Our target was a DUF3833 domain-containing protein from Rhodobacterales. The site was a patch of strands and neighbouring loops, and against it sat a helical minibinder of 63 residues.

The target sequence: MLKRLPDPPAAFDDKTGSMTFDLRQHLSGSIKSEGVIFGPTGRLVSRFVADMEGEWDGNRGQLREAFRFASGATEQRCWSITLRDDGRYTATAGDIIGQAGGVIEGTSVKSLYRLKLGADAGNHIVSVEDWMYLSESGVILNRSKFRKFGIKVGELFATLRPVSGTPSSDL

The starting binder: HLSDEDLFNLIAKSHKAYIKSRGGVEPTPEEFAAFLRENADTLRDFYGFSDEEIAANIRRYNQ

Folding the sequences together gives this model.
């Protein structure tokens, strides 16, 4: 096999009886997020926490997010999510241009969307490649890449942890 | 720490890959210079380049 640019690493994917990412299960109820945002040169430019609440009615859900940044700024986003039968979903929110599209594969979710940043960030519209990875503990690891016309403009890392005292997926 | 020229070279490489991924033809130096002018706000806001640094790199690509 030619080794040029590496393909993405294979996921930790055990389809024979291990857990899979299920938005209705893993993005449901109260969730706490903690994250950092790096600029395009690798410099830390922001830190945040978020309180999240997921509610589901069949294949439709809402995921509310209340961000608080270390700067003192706050933001809110409410996702409206529609699951499809083929392991895909669509989603909308007030600061999203058009629709987000997502695909679930094993313990991974990939989502693509365009995000309008706030005035504090120059009102830029950026493309987001958003990844969520379900860990064995039930914590979700989140990595997002931000680009504008191919220019890297930032990267986010975060955790999403369930809060309701429900045990994480102990194995 | 990358120099400003190194960062602009990385931006050029990333932009070329972006154009190619959309089925486009690799931009000429003049086309890339126009792209830098059109995206000066992005370069300032996210990379911290000064107007002078942006102008210098545009001149480098405009022959």
């Amino acid at each position: 096999m030619l080794k040029r640019l590496p393909d993405p690493p294979a996921a930790f994917d055990d389809k024979t009886g291990s857990m899979t990412f299920d938005l209705r299960q893993h993005l449901s109820g109260s969730i706490k997020s903690e994250g950092v945002i790096f600029g395009p040169t690798g410099r830390l430019v922001s830190r945040f926490v978020a309180d999240m609440e997921g509610e589901w009615d069949g294949n439709r859900g809402q995921l509310r997010e209340a961000f608080r940044f270390a700067s003192g700024a706050t933001e809110q986003r409410c996702w409206s999510i529609t699951l499809r039968d083929d392991g895909r979903y669509t989603a909308t929110a007030g600061d999203i241009i058009g629709q987000a599209g997502g695909v679930i594969e094993g313990t991974s979710v990939k989502s693509l969307y365009r995000l309008k940043l706030g005035a504090d960030a120059g009102n830029h519209i950026v493309s987001v490649e958003d990844w969520m990875y379900l860990s064995e503990s039930g914590v979700i690891l989140n990595r997002s890449k931000f680009r504008k016309f191919g220019i890297k403009v930032g990267e986010l890392f975060a955790t999403l942890r369930p809060v309701s005292g429900t045990p994480s997926s102990d194995l | 720490h990358l120099s400003d020229e190194d960062l602009f070279n990385l931006i050029a490489k990333s932009h070329k890959a972006y154009i190619k991924s959309r089925g486009g033809v690799e931009p000429t130096p003049e086309e890339f210079a126009a792209f830098l002018r059109e995206n000066a706000d992005t370069l300032r806001d996210f990379y911290g380049f000064s107007d002078e640094e942006i102008a210098a790199n545009i001149r480098r690509y405009n022959q």

At the outset, the binder's first helix reached the target's Thr41, Phe149, Gly150 and Ile151. Its second helix shared Phe149 and Ile151 and also met the target's Pro40, Leu117, His124, Lys152 and Val153. Every structure and binding change here came from a computational model, and none was measured. Each mutant was built on the best binder so far, which I'll call the working design, and compared with it.

## Mutant 1: F35W

Let's begin in the binder's second helix, where Phe35 rested against the target's Phe149 and Ile151. With F35W, the binder was predicted to bind less avidly, and the mutation was dropped. The model could not place this mutant reliably, so I can only suggest that tryptophan's double ring was too bulky here.

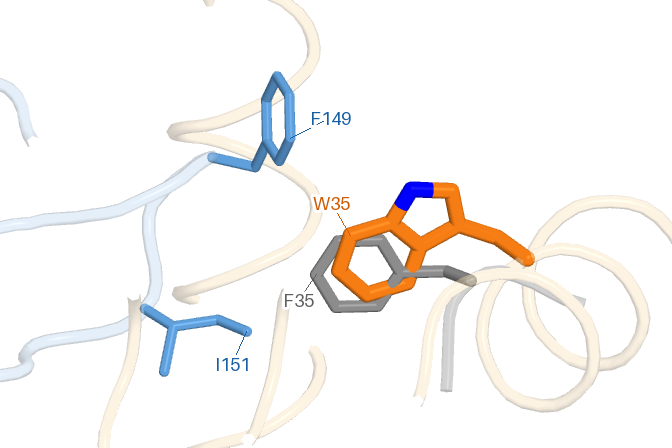
F35W overlaid on the earlier pose, with the old side chain gray, the new one orange, and target Phe149 and Ile151 blue. Throughout, dashed lines are the polar contacts of just the one model drawn; a bond that most other predictions lack is treated as absent in the text.

## Mutant 2: F46H

Further along that helix, Phe46 nestled among the target's Pro40, Leu117, His124 and Val153. For the F46H variant, computed binding was worse, so phenylalanine stayed. No dependable structure emerged, but a smaller, polar ring was probably a poor match for those mostly hydrophobic neighbours.

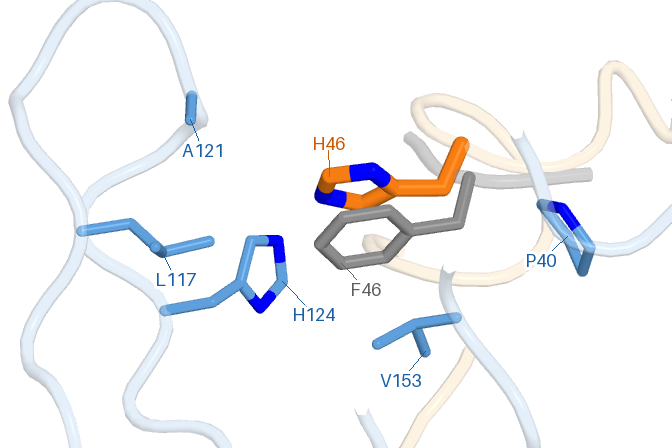
F46H overlaid on the earlier pose, among target Pro40, Leu117, His124 and Val153.

## Mutant 3: Y18F and D45E

Tyr18, in the binder's first helix, lay against the target's Phe149 and Gly150, while Asp45, in the second, touched and hydrogen-bonded to the target's His124. When Y18F and D45E were applied, predicted binding went down, and neither was kept. One removed a hydroxyl and the other lengthened an acid, but with both changed and no trustworthy pose, we can't assign the blame.

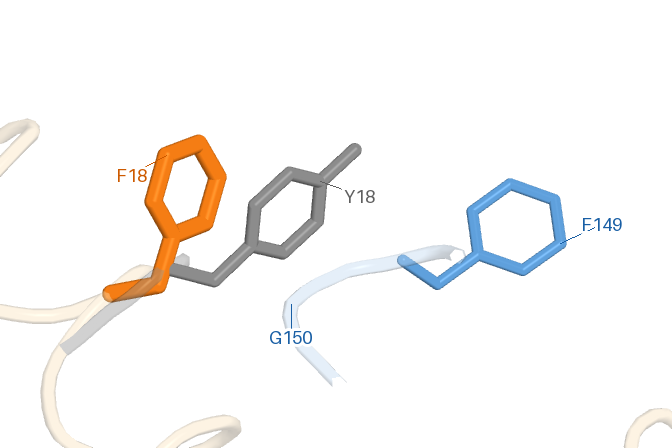
Y18F overlaid on the earlier pose, beside target Phe149 and Gly150.

## Mutant 4: H15I and F46D

This pair replaced the first helix's His15, which hydrogen-bonded to the backbone of target Phe149, and the binder's Phe46 in its hydrophobic patch. The H15I and F46D variant was predicted to bind worse and was set aside. Its placement was uncertain. Isoleucine's side chain cannot hydrogen-bond, and aspartate is costly to bury, so either could have hurt.

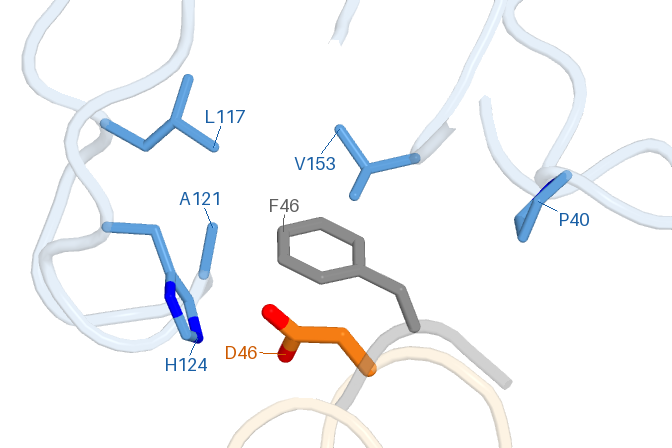
F46D overlaid on the earlier pose, among target Pro40, Leu117, His124 and Val153.

## Mutant 5: D45H

Here the binder's Asp45, the hydrogen-bond partner of target His124, was changed alone. With D45H, the binder was expected to bind far more avidly, and this became the working design.

His45 gave up the hydrogen bond and leaned on the target's Ala121 and His124, and the whole binder shifted. Its Leu2 took over from Leu7 at target Thr41, its Leu10 and Lys13 replaced Ile11 at target Ile151, and its Tyr18 left target Phe149. The gain may have owed as much to this new seating as to the histidine ring itself.

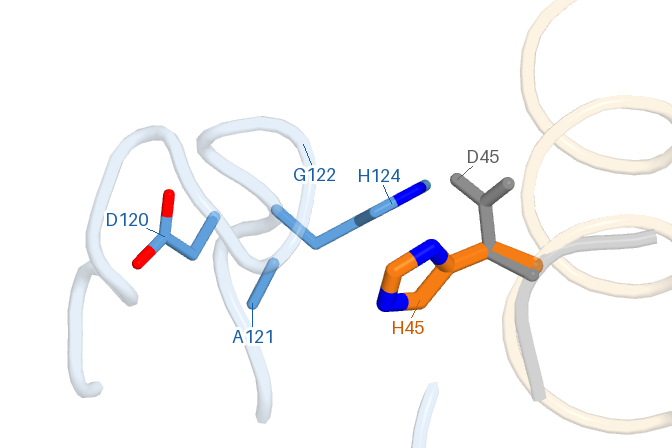
D45H beside target Asp120, Ala121, Gly122 and His124.

## Mutant 6: S14V and D41K

Ser14, in the binder's first helix, only grazed the target's Phe149 and Ile151, and Asp41, in the second, just reached target His124. For the S14V and D41K variant, modelled binding was far worse, and both were discarded. There was no reliable pose to inspect. A branched valine might have crowded the interface, or the charge reversal might have been unwelcome near His124.

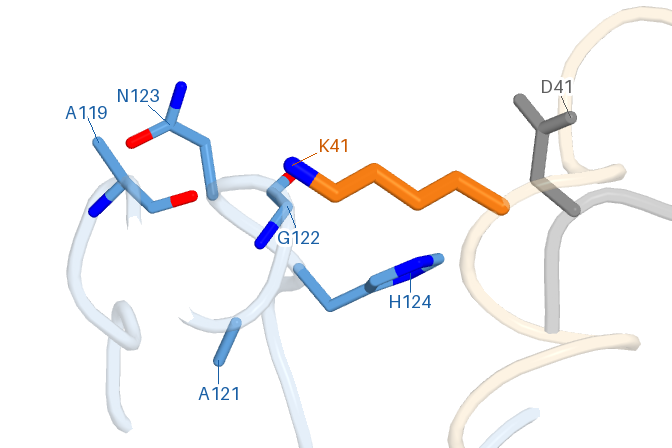
D41K overlaid on the earlier pose, near target Ala121, Gly122, Asn123 and His124.

## Mutant 7: T42V

The binder's Thr42 sat in the second helix, against the target's Lys148. When T42V was applied, predicted binding fell sharply, so threonine remained. Valine still touched Lys148, but the binder's Leu2, Leu10 and Lys13 lost their contacts, while Leu7, Ile11 and Tyr18 recovered their original ones. Since valine swaps threonine's hydroxyl for a methyl, that hydroxyl perhaps helped sustain the new seating.

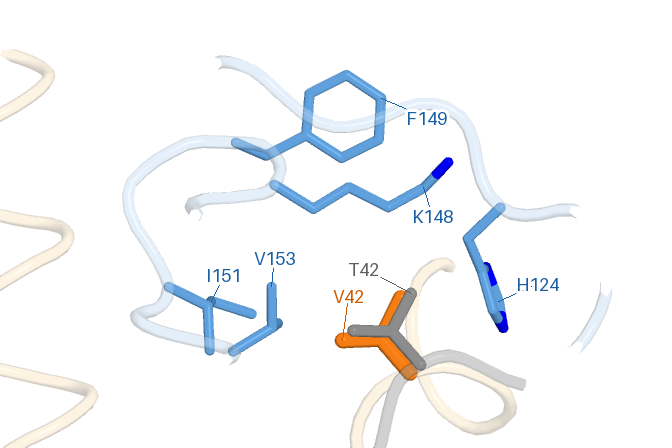
T42V among target His124, Lys148, Phe149, Ile151 and Val153.

## Mutant 8: F46E

By now, the binder's Phe46 lay against the target's Leu117, His124 and Val153. The F46E variant bound far worse in the model and was dropped. As with histidine and aspartate here, no convincing pose emerged. The likely common thread was the loss of a large nonpolar ring from a surface that offered little to polar groups.

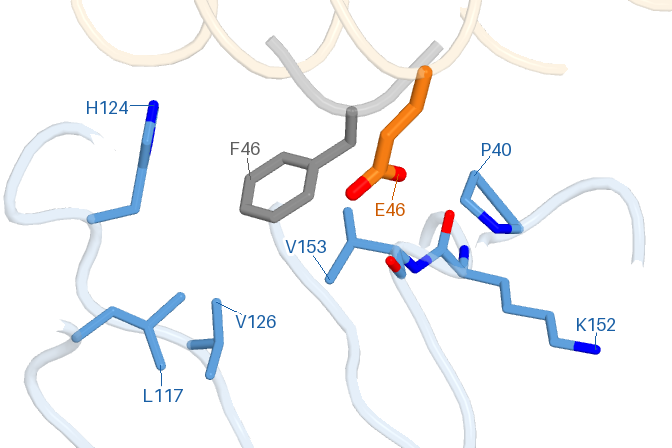
F46E overlaid on the earlier pose, near target Leu117, His124, Val126 and Val153.

## Mutant 9: N39L

Asn39, in the binder's second helix, held a polar side chain against the target's Phe149. With N39L, the binder was predicted to bind more avidly, and the mutation joined the working design. Leucine kept that contact, and the binder's His45 gained a hydrogen bond to the backbone of target Ala121. A nonpolar side chain of similar size plausibly suited the aromatic ring better than an amide had.

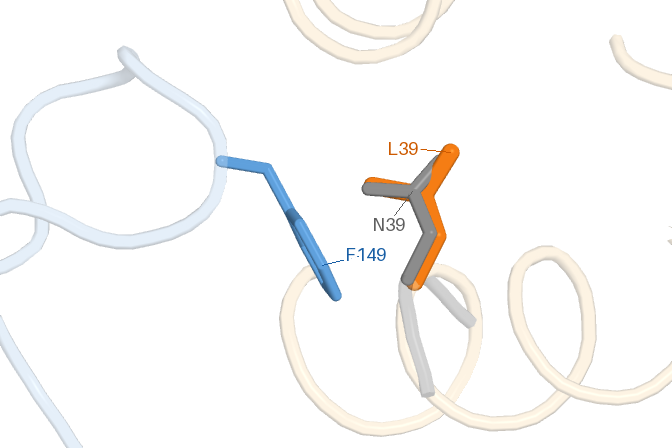
N39L beside target Phe149.

## Mutant 10: S14T and F35N

Both positions faced the target's Phe149: the binder's Phe35 pressed on it, while Ser14 skimmed it and target Ile151. For the S14T and F35N variant, computed binding was much worse, and neither was retained. Thr14 made fuller contact with both target residues, but Asn35 scarcely reached Phe149. Lost aromatic packing was a plausible cause, though crowding by threonine could also have contributed.

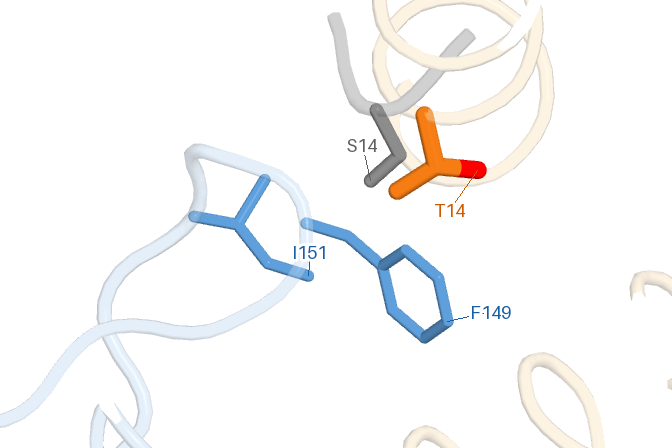
S14T beside target Phe149 and Ile151.

## Mutant 11: F35Y

Next, the binder's Phe35, still against target Phe149, gained a hydroxyl. When F35Y was applied, predicted binding stayed about flat, and the working design kept phenylalanine. Tyrosine made the same contact, which suggested that the six-membered ring did the work and the hydroxyl added little.

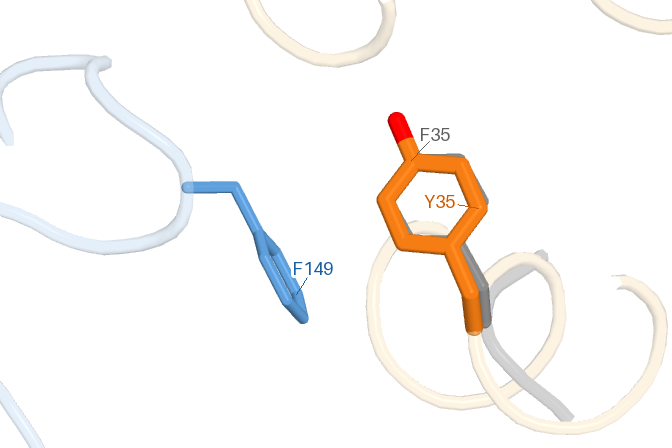
F35Y beside target Phe149.

## Mutant 12: L2M

Leu2, in the loop at the binder's amino terminus, touched the target's Thr41. The L2M variant was expected to bind about as well, and leucine stayed. Methionine also reached Thr41, so this spot apparently accepted either nonpolar shape.

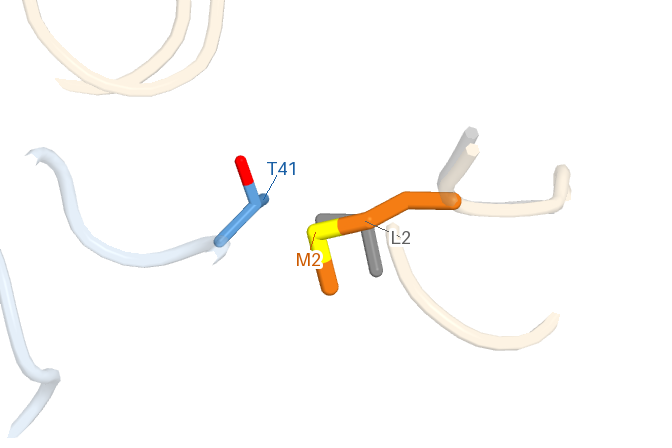
L2M beside target Thr41.

## Mutant 13: S14A and H45D

The binder's Ser14 still brushed the target's Phe149 and Ile151, while its His45 touched target Ala121 and His124 and hydrogen-bonded to the Ala121 backbone. With S14A and H45D, the binder was predicted to bind more avidly, and both entered the working design.

Ala14 touched as lightly as serine had. Asp45 let go of Ala121 and restored its hydrogen bond to His124, while the binder's Asp41 lost its hydrogen bond and packing there, and its Tyr47 settled against target Lys152. Notice that this undid D45H, yet the contacts of Leu2, Leu10 and Lys13 survived, so histidine was evidently not needed to hold them in this background. Alanine may have helped by favoring the helix and being less polar, but neither mutation was tested alone.

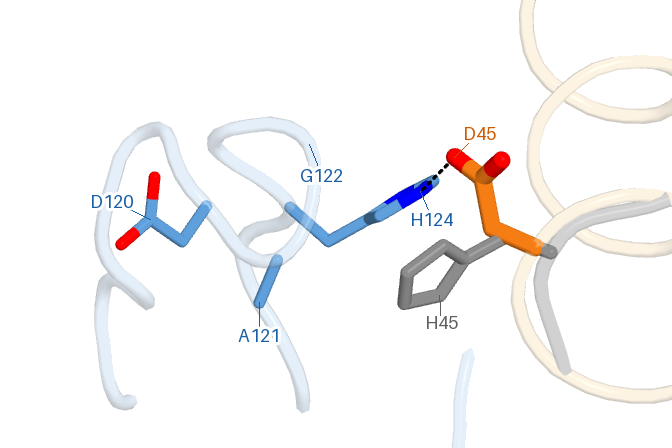
H45D beside target Asp120, Ala121, Gly122 and His124.

## Mutant 14: K13Y

In the binder's first helix, Lys13 lay against the target's Ile151. For the K13Y variant, modelled binding was essentially no different, so lysine remained. Tyrosine kept Ile151 and also reached target Gly150. Perhaps lysine's hydrocarbon stem already supplied what packing was useful here.

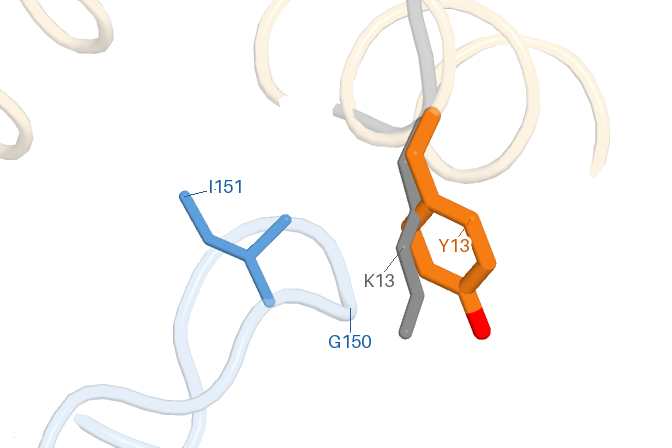
K13Y beside target Gly150 and Ile151.

## Mutant 15: A14M

Next door, the binder's Ala14 made only glancing contact with target Phe149 and Ile151. When A14M was applied, predicted binding went down, and alanine stayed. Methionine pressed on both residues, and the binder's Tyr47 picked up Ile151, but its Leu39 lost Phe149. The longer side chain seemed to win its contacts by displacing a more useful one.

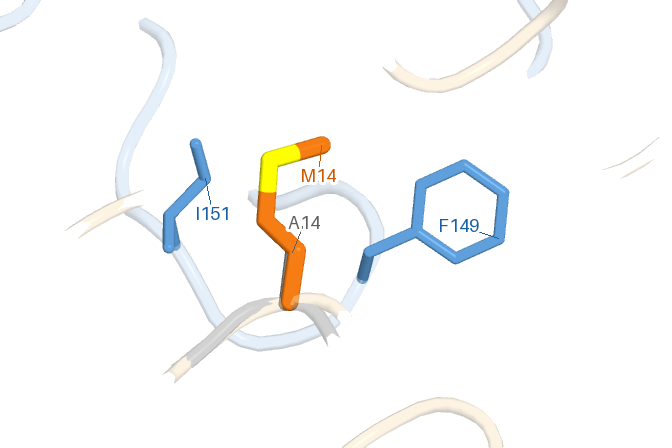
A14M beside target Phe149 and Ile151.

## Mutant 16: L39Y

In the working design, Leu39 still rested on the target's Phe149. The L39Y variant was computed to bind far worse and was not kept. Tyrosine touched target Phe149 and Ile151, and the binder's Thr42 also reached Phe149. However, the binder's Glu38 lost its packing against target Lys148, as did its Tyr47 against target Lys152. The larger ring probably disturbed the fit of the second helix.

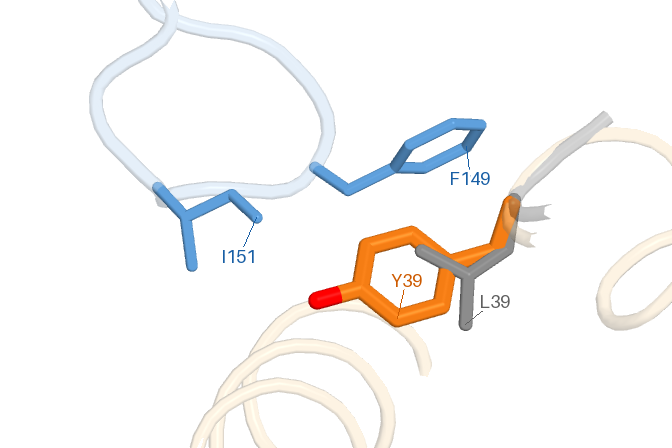
L39Y beside target Phe149 and Ile151.

## What the predictions favored

The best design overall was mutant 13. It differed from the start only by S14A and N39L, yet was predicted to bind far better, with a confidently modelled interface.

Its sequence: HLSDEDLFNLIAKAHKAYIKSRGGVEPTPEEFAAFLRELADTLRDFYGFSDEEIAANIRRYNQ

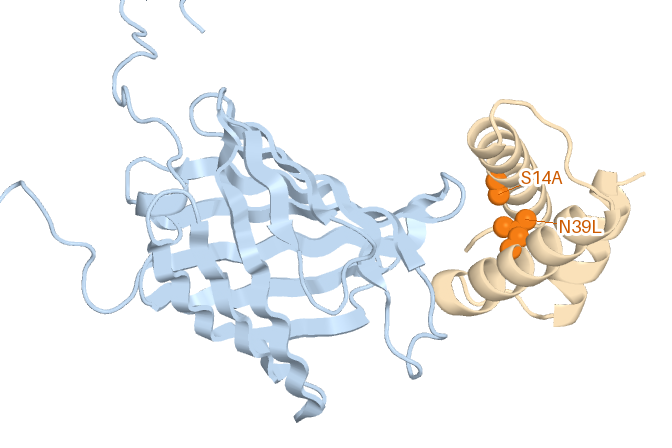
The final complex, with the target pale blue, the binder pale orange, and the side chains changed by S14A and N39L as orange spheres.

So what did this target want? The predictions favored nonpolar side chains of the right size around its Phe149: a six-membered aromatic ring at binder position 35 and leucine at 39, with Ala17 alongside. Position 14 fared best as a small alanine, although that arrived with another mutation. The other anchor was the binder's Phe46, set among the target's Pro40, Leu117, His124 and Val153.

Around these, the favored design placed Thr42 against target Lys148, which also formed a salt bridge with the binder's Glu38. Its Asp45 hydrogen-bonded to target His124, though histidine also served at 45, and its Tyr47 hydrogen-bonded to the backbone of target Lys152. Binder Leu2 covered target Thr41, and Leu10 and Lys13 covered target Ile151, with methionine tolerated at 2 and tyrosine at 13.

The predictions argued against polar or charged residues at binder position 46, valine at 42, and extra bulk near the target's Phe149, whether methionine at 14, tryptophan at 35 or tyrosine at 39. Around that ring, they favored side chains that fitted without costing their neighbours a contact.